Researcher: This site on the DRTGG domain protein from Desulfococcus mixes hydrophobic helical side chains with acids and bases, so an antibody has to cover an oily surface while accommodating both kinds of charge.

The target is: MKISRIQELLEARYLTGEAFQDRSIWSACGGELVAEILKSADKDCVLLTGLTTSEVVRLGIIAEVGCIVFVRGRRVDRGVIDAAAECRLPLLSTSLPLFVACGQLYMDGLRGFAESW

The starting Fv, numbered sequentially along each chain, is: VH: QVQLLESGGKLVKPGGSLRLSCAASGFTSSKYALIWIRQAPGKGLEWISYIGSRRDGKIYADSLMGRFTISRDNAKNSLYLQMNSLRTEDTAVYYCARLERTRTPDISKPLIIDHWGQGTLVTVSS VL: DIVMTQSPLSLPVTPGEPASISCRSSQSYDYDDLYNNPEWYLQKPGQSPQLLIYLVSNRFSGVPDRFSGSGSGTDFTLKISRVEAEDAGVYYCMQVYLGIMTFGGGTKVEIK

The predicted pose of the binder on its target:
Amino acid sequence: MKISRIQELLEARYLTGEAFQDRSIWSACGGELVAEILKSADKDCVLLTGLTTSEVVRLGIIAEVGCIVFVRGRRVDRGVIDAAAECRLPLLSTSLPLFVACGQLYMDGLRGFAESW
Amino acid sequence: QVQLLESGGKLVKPGGSLRLSCAASGFTSSKYALIWIRQAPGKGLEWISYIGSRRDGKIYADSLMGRFTISRDNAKNSLYLQMNSLRTEDTAVYYCARLERTRTPDISKPLIIDHWGQGTLVTVSS
Amino acid sequence: DIVMTQSPLSLPVTPGEPASISCRSSQSYDYDDLYNNPEWYLQKPGQSPQLLIYLVSNRFSGVPDRFSGSGSGTDFTLKISRVEAEDAGVYYCMQVYLGIMTFGGGTKVEIK
Repeated sequence: MKISRIQELLEARYLTGEAFQDRSIWSACGGELVAEILKSADKDCVLLTGLTTSEVVRLGIIAEVGCIVFVRGRRVDRGVIDAAAECRLPLLSTSLPLFVACGQLYMDGLRGFAESW
Repeated sequence: QVQLLESGGKLVKPGGSLRLSCAASGFTSSKYALIWIRQAPGKGLEWISYIGSRRDGKIYADSLMGRFTISRDNAKNSLYLQMNSLRTEDTAVYYCARLERTRTPDISKPLIIDHWGQGTLVTVSS
Repeated sequence: DIVMTQSPLSLPVTPGEPASISCRSSQSYDYDDLYNNPEWYLQKPGQSPQLLIYLVSNRFSGVPDRFSGSGSGTDFTLKISRVEAEDAGVYYCMQVYLGIMTFGGGTKVEIK
């Protein structure tokens, strides 16, 4: 699934990284707890979260996620956006709640990495 | 055999700039995250920066205050550290190192420093 | 943000005797003990550091079984059951959190 398809399904807007809209996403991870996200996130996943702190960007960098989608239209500080842009990590924002956003992607065929075990 | 070789350390005046290089061999560097660590004379180890294997994800120690930039050239199997606005407290041996994720029974993915370079000395002095 | 405190700072040891090094983290993160689990590194005189222990107690490849790690929460220990001359150097604990690495101040082990 391309980031551009994720953007369309979630009616999301790019905070940064629109140039990478053709990047392929192979799995999804939704979560609000850093420790649980770190266990579940995998390379080239979409991370859906309500967490908007700089820790989320560092998490995305370490896990090598494909992009991050911030849910519920939460405000994201310029510093967080700039850090992700420097690292070529796309950030998107959707007004959808976490469960609904995850559900939209799941219904379009995306699965969690840990669901294979 | 995995090897990391730093170069470019020299004497520089305060306020100056310097670029360090690290040549990787014996492995495909584009599969690994790489880091810089420094050690001031007679002092302990201090982590400086991290660069991810693929999308050039970068993390810096807060103490650097944006003065240093990590980069890599995967075609040349090389890691770089651009150091600007150098201060006397930046005097140290600079190591490049390789990060690996260990395989464990846990789903946790710890990062270890499994190979270190020999280091290159940067001296910042009037 | 995190401080890793090692003790003792210096540890003279007679060959064949045991040695024990403490490491304490200033914080325990609420997420999972695995994030707070330190690694141990040895820097022999004139050499670059080398990994000994990861995930509290796992020996890295090629590390002799006289090295062992233990601990939980914020308190961790490296033990050497019978110190050999080649074990001289400075021992560092290190914690990784979201790519940020924090080393302890080091413990210098000297062979008498």

Modeller: All structures and binding effects here are model predictions, and experiments might show something different. I label antibody residues heavy or light; unlabelled residues are the target's. Each variant is compared with the parent, the best design so far.

Researcher: What does light Tyr97Lys + Ile100Gly do?

Modeller: It is predicted to be very harmful. In CDR-L3, light Tyr97 hydrogen-bonds to Glu55 and light Ile100 rests against Arg58. Lysine could in principle pair with the acid, while glycine leaves nothing to pack. The variant cannot be placed reliably, so its contacts are unknown.

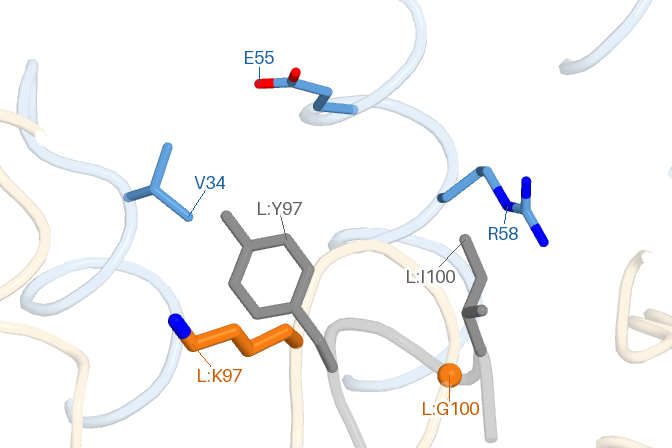
Light Tyr97Lys + Ile100Gly, with old side chains in gray, new in orange, and target Val34, Glu55 and Arg58 in blue. The close-ups each come from a single predicted structure, whose polar contacts are dashed; the text follows the consensus of the predictions, so the two can differ.

Researcher: And heavy Tyr50Thr + Arg54His, in CDR-H2?

Modeller: A much weaker binder is expected. Heavy Tyr50 covers Ile61 and Ile62, and heavy Arg54 forms a salt bridge with Asp44. No dependable pose emerges, but a small threonine and a mostly neutral histidine probably cannot fill those roles.

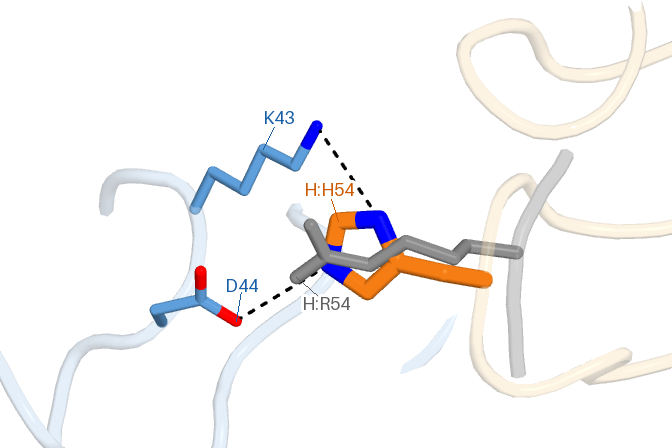
Heavy Arg54His beside target Lys43 and Asp44.

Researcher: What about heavy Gly52Ser + Ser53Gly, in the same loop?

Modeller: This is predicted to be helpful, and becomes the parent. Heavy position 52 gains a faint touch on Ile61, while heavy position 53 gives up its hydrogen bonds to Glu64. Those contacts don't explain the gain; moving the glycine may let the loop settle differently.

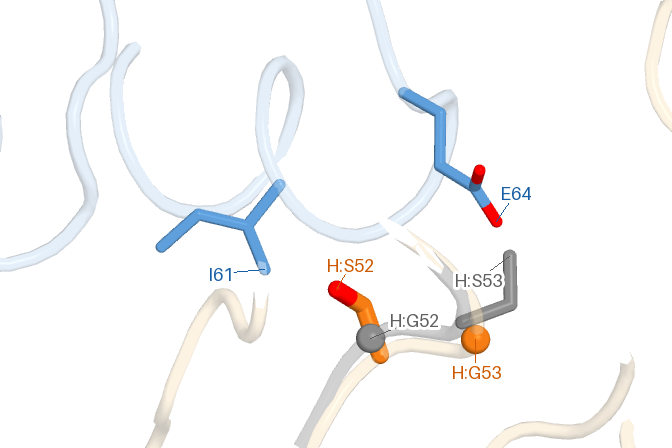
Heavy Gly52Ser + Ser53Gly with target Ile61 and Glu64.

Researcher: How does heavy Arg55Asn + Gly57Leu + Thr104Met fare?

Modeller: It is expected to bind far more weakly. The asparagine and leucine both reach Ile61 and Cys87, and the methionine, in CDR-H3, makes no lasting contact. But the pose shifts: salt bridges from heavy Arg55 to Asp44 and heavy Arg54 to Glu64 disappear, heavy Ile59 leaves Ile61, and light Leu98 leaves Val34. New bulk in place of glycine may push the antibody out of position.

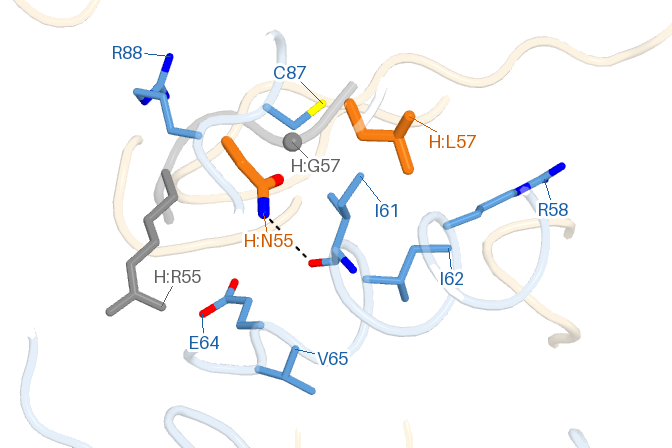
Heavy Arg55Asn + Gly57Leu near target Ile61, Ile62, Glu64 and Cys87.

Researcher: And heavy Arg55Tyr + Pro105Thr?

Modeller: The pair is predicted to be harmless, without gain, so the parent stays. Tyrosine trades the Asp44 salt bridge for a hydrogen bond and lies against Arg23 without charge repulsion. In CDR-H3, threonine loses the proline's contacts with Asp42 and Phe113. Gains and losses may cancel.

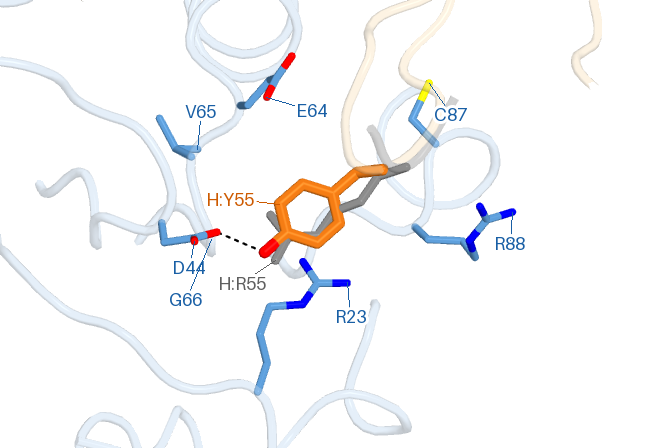
Heavy Arg55Tyr among target Arg23, Asp44 and Glu64.

Researcher: What comes of heavy Lys58Thr + heavy Ile107Gly + light Tyr97Arg?

Modeller: A stronger binder is expected, and all three carry forward. Light Arg97 makes a salt bridge with Glu55 where tyrosine offers a hydrogen bond, a plausible benefit despite nearby Arg58. Heavy position 58 stays peripheral, and heavy Gly107 gives up packing against Leu38 and Ile62. No substitution can be credited alone.

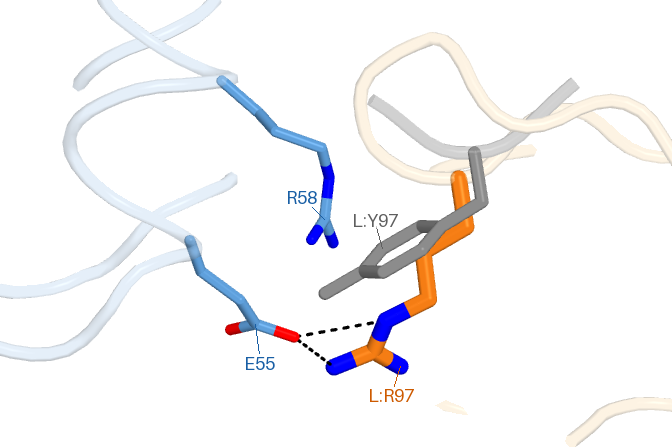
Light Tyr97Arg with target Glu55 and Arg58.

Researcher: What happens with light Leu34Tyr + Ile100Leu?

Modeller: It is predicted to be harmless but no better, and is not kept. Light position 34, in CDR-L1, only grazes the target either way, and light Leu100 meets Arg58 much as isoleucine does.

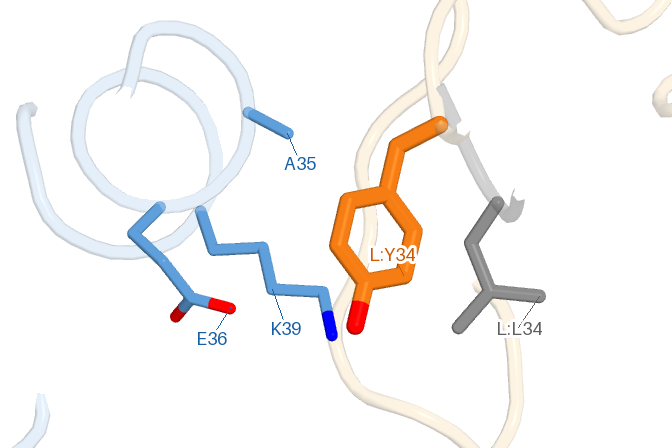
Light Leu34Tyr near target Ala35, Glu36 and Lys39.

Researcher: And heavy Ser52Arg + heavy Asp56Glu + light Arg97Trp?

Modeller: That is predicted to be strongly harmful. Heavy Arg52 hydrogen-bonds to the backbone of Gly60 and Ile61, and heavy Glu56 pairs with Arg88. However, the serine's contact with Glu64 goes, and tryptophan forfeits the Glu55 salt bridge without a hydrogen bond in its place, which may matter more.

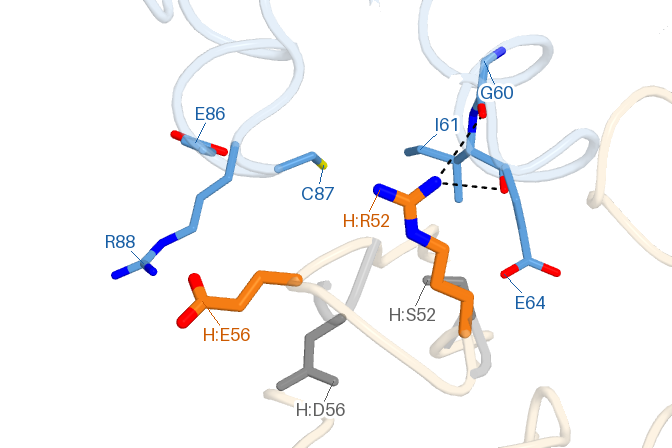
Heavy Ser52Arg + Asp56Glu with target Gly60, Ile61, Glu64 and Arg88.

Researcher: What about heavy Arg101Leu + Ser108Leu, in CDR-H3?

Modeller: Little change is predicted, so the parent stays. Heavy Leu108 packs against Lys39, which serine only brushes, while heavy Leu101 loses the arginine's hydrogen bond to the Leu38 backbone. One effect may offset the other.

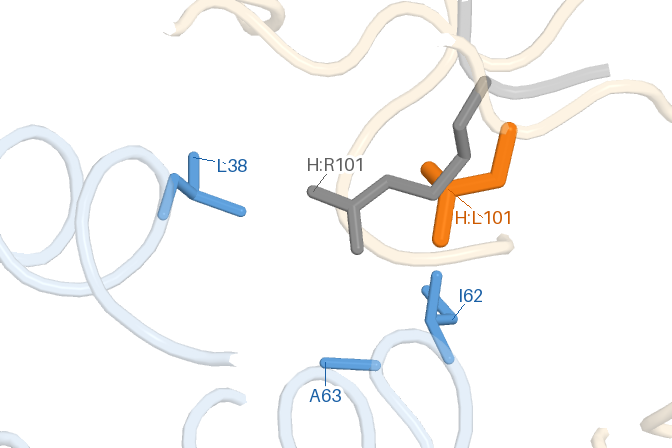
Heavy Arg101Leu near target Leu38, Ile62 and Ala63.

Researcher: And heavy Ser108Leu + Pro110Ile?

Modeller: This is predicted to be helpful, and becomes the parent. Heavy Leu108 now spreads over Ala35, Leu38 and Lys39, a helical surface suited to a nonpolar side chain. Heavy Ile110 hardly reaches Trp117, but heavy Arg101 and heavy Thr102 now engage it, and heavy Arg103 bonds to the Lys39 backbone. Removing proline may let the loop rearrange. The previous variant has the same leucine without a gain, so the credit belongs to the pair.

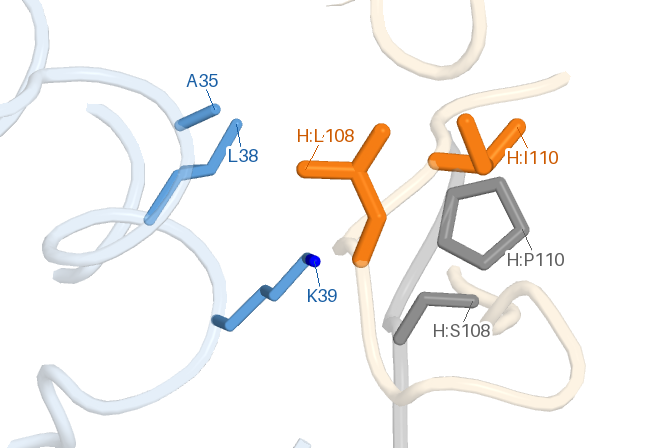
Heavy Ser108Leu + Pro110Ile with target Ala35, Leu38 and Lys39.

Researcher: What does heavy Arg54Phe + heavy Ile59Ser + light Leu98Val do?

Modeller: It is expected to be a much weaker binder, with no trustworthy pose. In the parent, heavy Arg54 bridges Asp44 and Glu64, heavy Ile59 covers Arg58, Ile61 and Ile62, and light Leu98 nestles against Val34 and Leu59. Losing both charge and bulk probably costs too much.

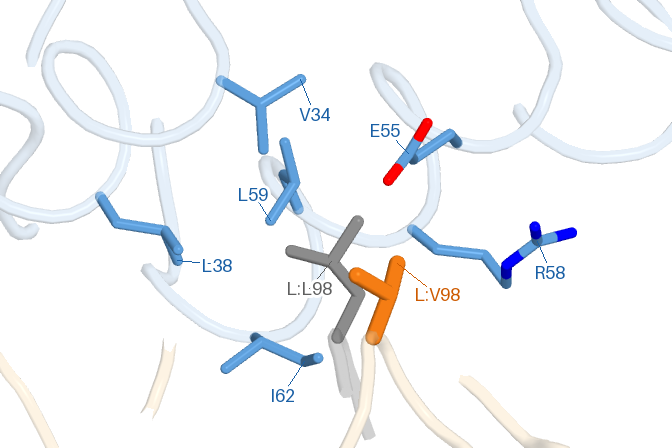
Light Leu98Val among target Val34, Glu55, Arg58 and Leu59.

Researcher: And heavy Thr102Ile + light Tyr35Phe?

Modeller: The pair is predicted to be harmful. Light Phe35 keeps Leu38 and adds Val34, but heavy position 102 loses its backbone hydrogen bond to Trp117, and other CDR-H3 contacts go too, suggesting a disturbed loop.

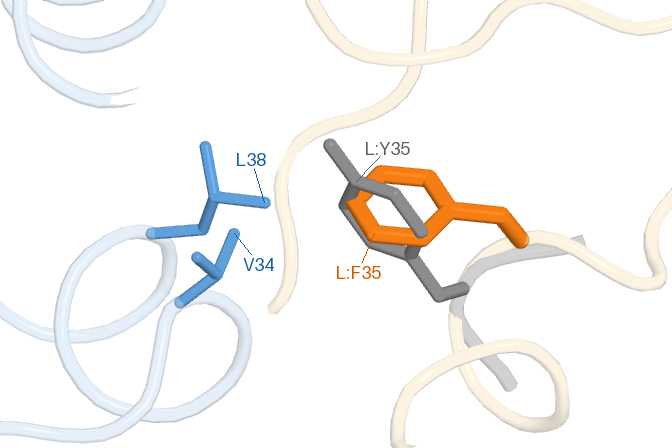
Light Tyr35Phe with target Val34 and Leu38.

Researcher: How about heavy Asp106Tyr + heavy Leu111Thr + light Asp32Tyr?

Modeller: Far weaker binding is expected. Light Tyr32 gains packing against Ala35, but heavy position 106 loses its Lys39 salt bridge and heavy position 111 its hold on Trp117. Both contacts may help anchor CDR-H3.

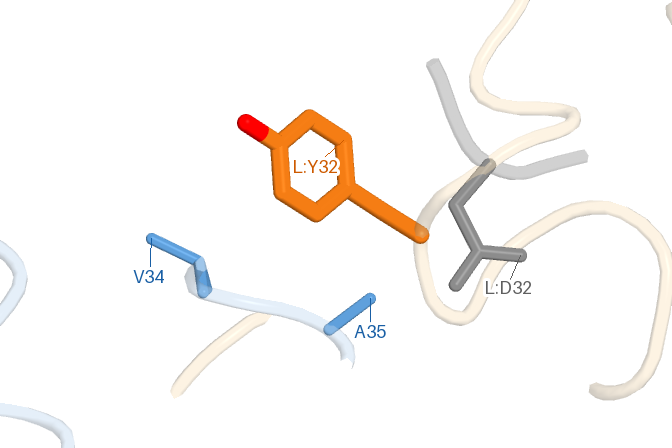
Light Asp32Tyr beside target Val34 and Ala35.

Researcher: And heavy Ile59Thr + Asp106Asn?

Modeller: They are predicted to be very harmful together. The smaller, polar threonine keeps Arg58 but loses Ile61 and Ile62, and neutral asparagine no longer pairs with Lys39. Similar shape seems insufficient without similar chemistry.

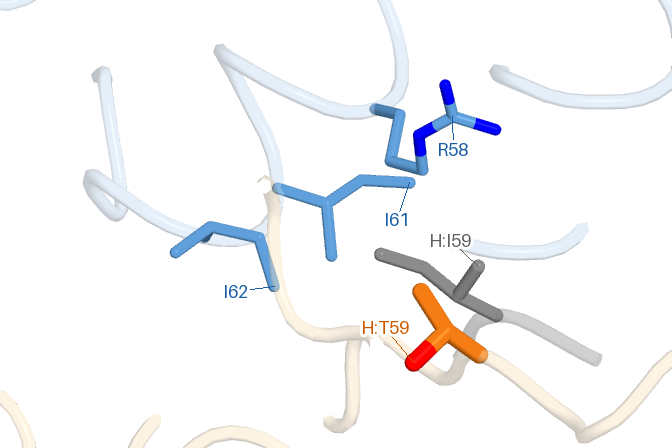
Heavy Ile59Thr with target Arg58, Ile61 and Ile62.

Researcher: What of heavy Ser52Arg + heavy Arg54Leu + light Tyr31Trp?

Modeller: It is expected to bind much more weakly. Heavy Arg52 pairs with Glu64, but heavy Leu54 loses the salt bridges to Asp44 and Glu64, and light Trp31 finds no partner. A nearby arginine apparently cannot stand in for the original.

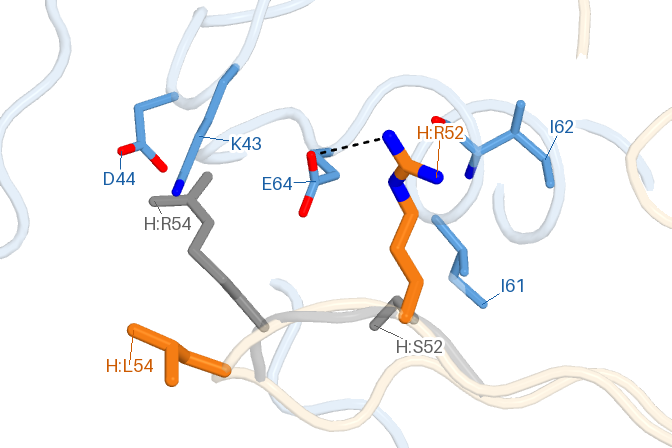
Heavy Ser52Arg + Arg54Leu near target Lys43, Asp44 and Glu64.

Researcher: And light Leu34Asp + Tyr35Phe?

Modeller: This is predicted to be harmless, and the parent stays. Light position 34 remains off the target, and light Phe35 loses Leu38. That tolerance hints that heavy Thr102Ile drives the earlier loss with this phenylalanine.

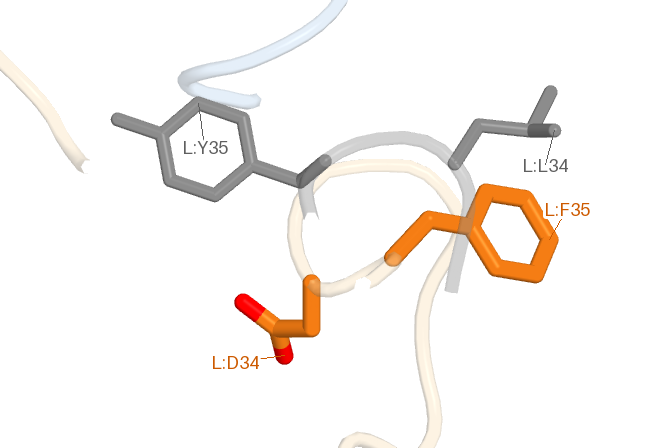
Light Leu34Asp + Tyr35Phe, with the old binder laid onto the new pose and no target residue close enough to draw.

Researcher: How does heavy Gly53Tyr + heavy Arg101Ile + light Ile100Gln fare?

Modeller: It is predicted to be strongly harmful. Heavy Tyr53 hydrogen-bonds to Glu64 and light Gln100 keeps Arg58, but heavy Ile101 and its neighbours let go of Trp117, a possible cause.

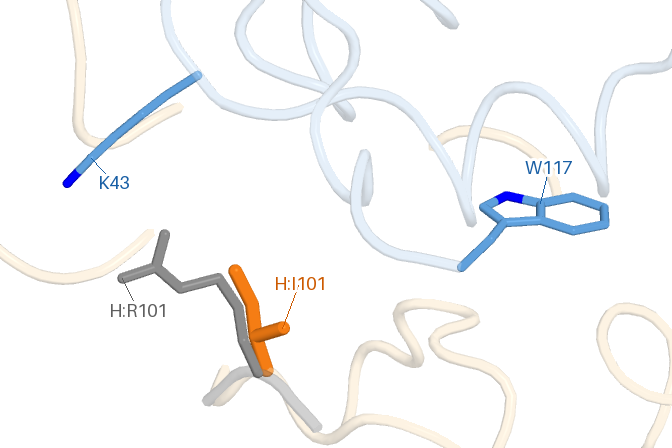
Heavy Arg101Ile with target Lys43 and Trp117.

Researcher: Which design is best overall?

Modeller: It carries heavy Gly52Ser + Ser53Gly + Lys58Thr + Ile107Gly + Ser108Leu + Pro110Ile and light Tyr97Arg. Its interface is confidently modelled, and it is expected to bind far more strongly than the start.

Its sequence is: VH: QVQLLESGGKLVKPGGSLRLSCAASGFTSSKYALIWIRQAPGKGLEWISYISGRRDGTIYADSLMGRFTISRDNAKNSLYLQMNSLRTEDTAVYYCARLERTRTPDGLKILIIDHWGQGTLVTVSS VL: DIVMTQSPLSLPVTPGEPASISCRSSQSYDYDDLYNNPEWYLQKPGQSPQLLIYLVSNRFSGVPDRFSGSGSGTDFTLKISRVEAEDAGVYYCMQVRLGIMTFGGGTKVEIK

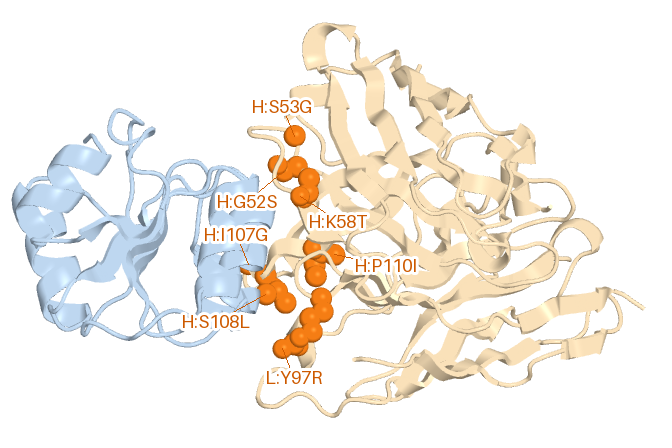
The final complex, target in pale blue and binder in pale orange, with side chains that differ from the start as orange spheres.

Researcher: What does this target want from a binder?

Modeller: The predictions favor nonpolar bulk against the helices: heavy Tyr50 and heavy Ile59 over Ile61 and Ile62, light Leu98 by Val34 and Leu59, and heavy Leu108 by Leu38. Around these they favor complementary charges: heavy Arg54 for Asp44 and Glu64, light Arg97 for Glu55, and heavy Asp106 for Lys39. They also favor CDR-H3 staying against Trp117. The substitutions come in groups, so individual roles are inferred, but the predictions argue against shrinking those hydrophobic side chains or trading those charges for extra packing.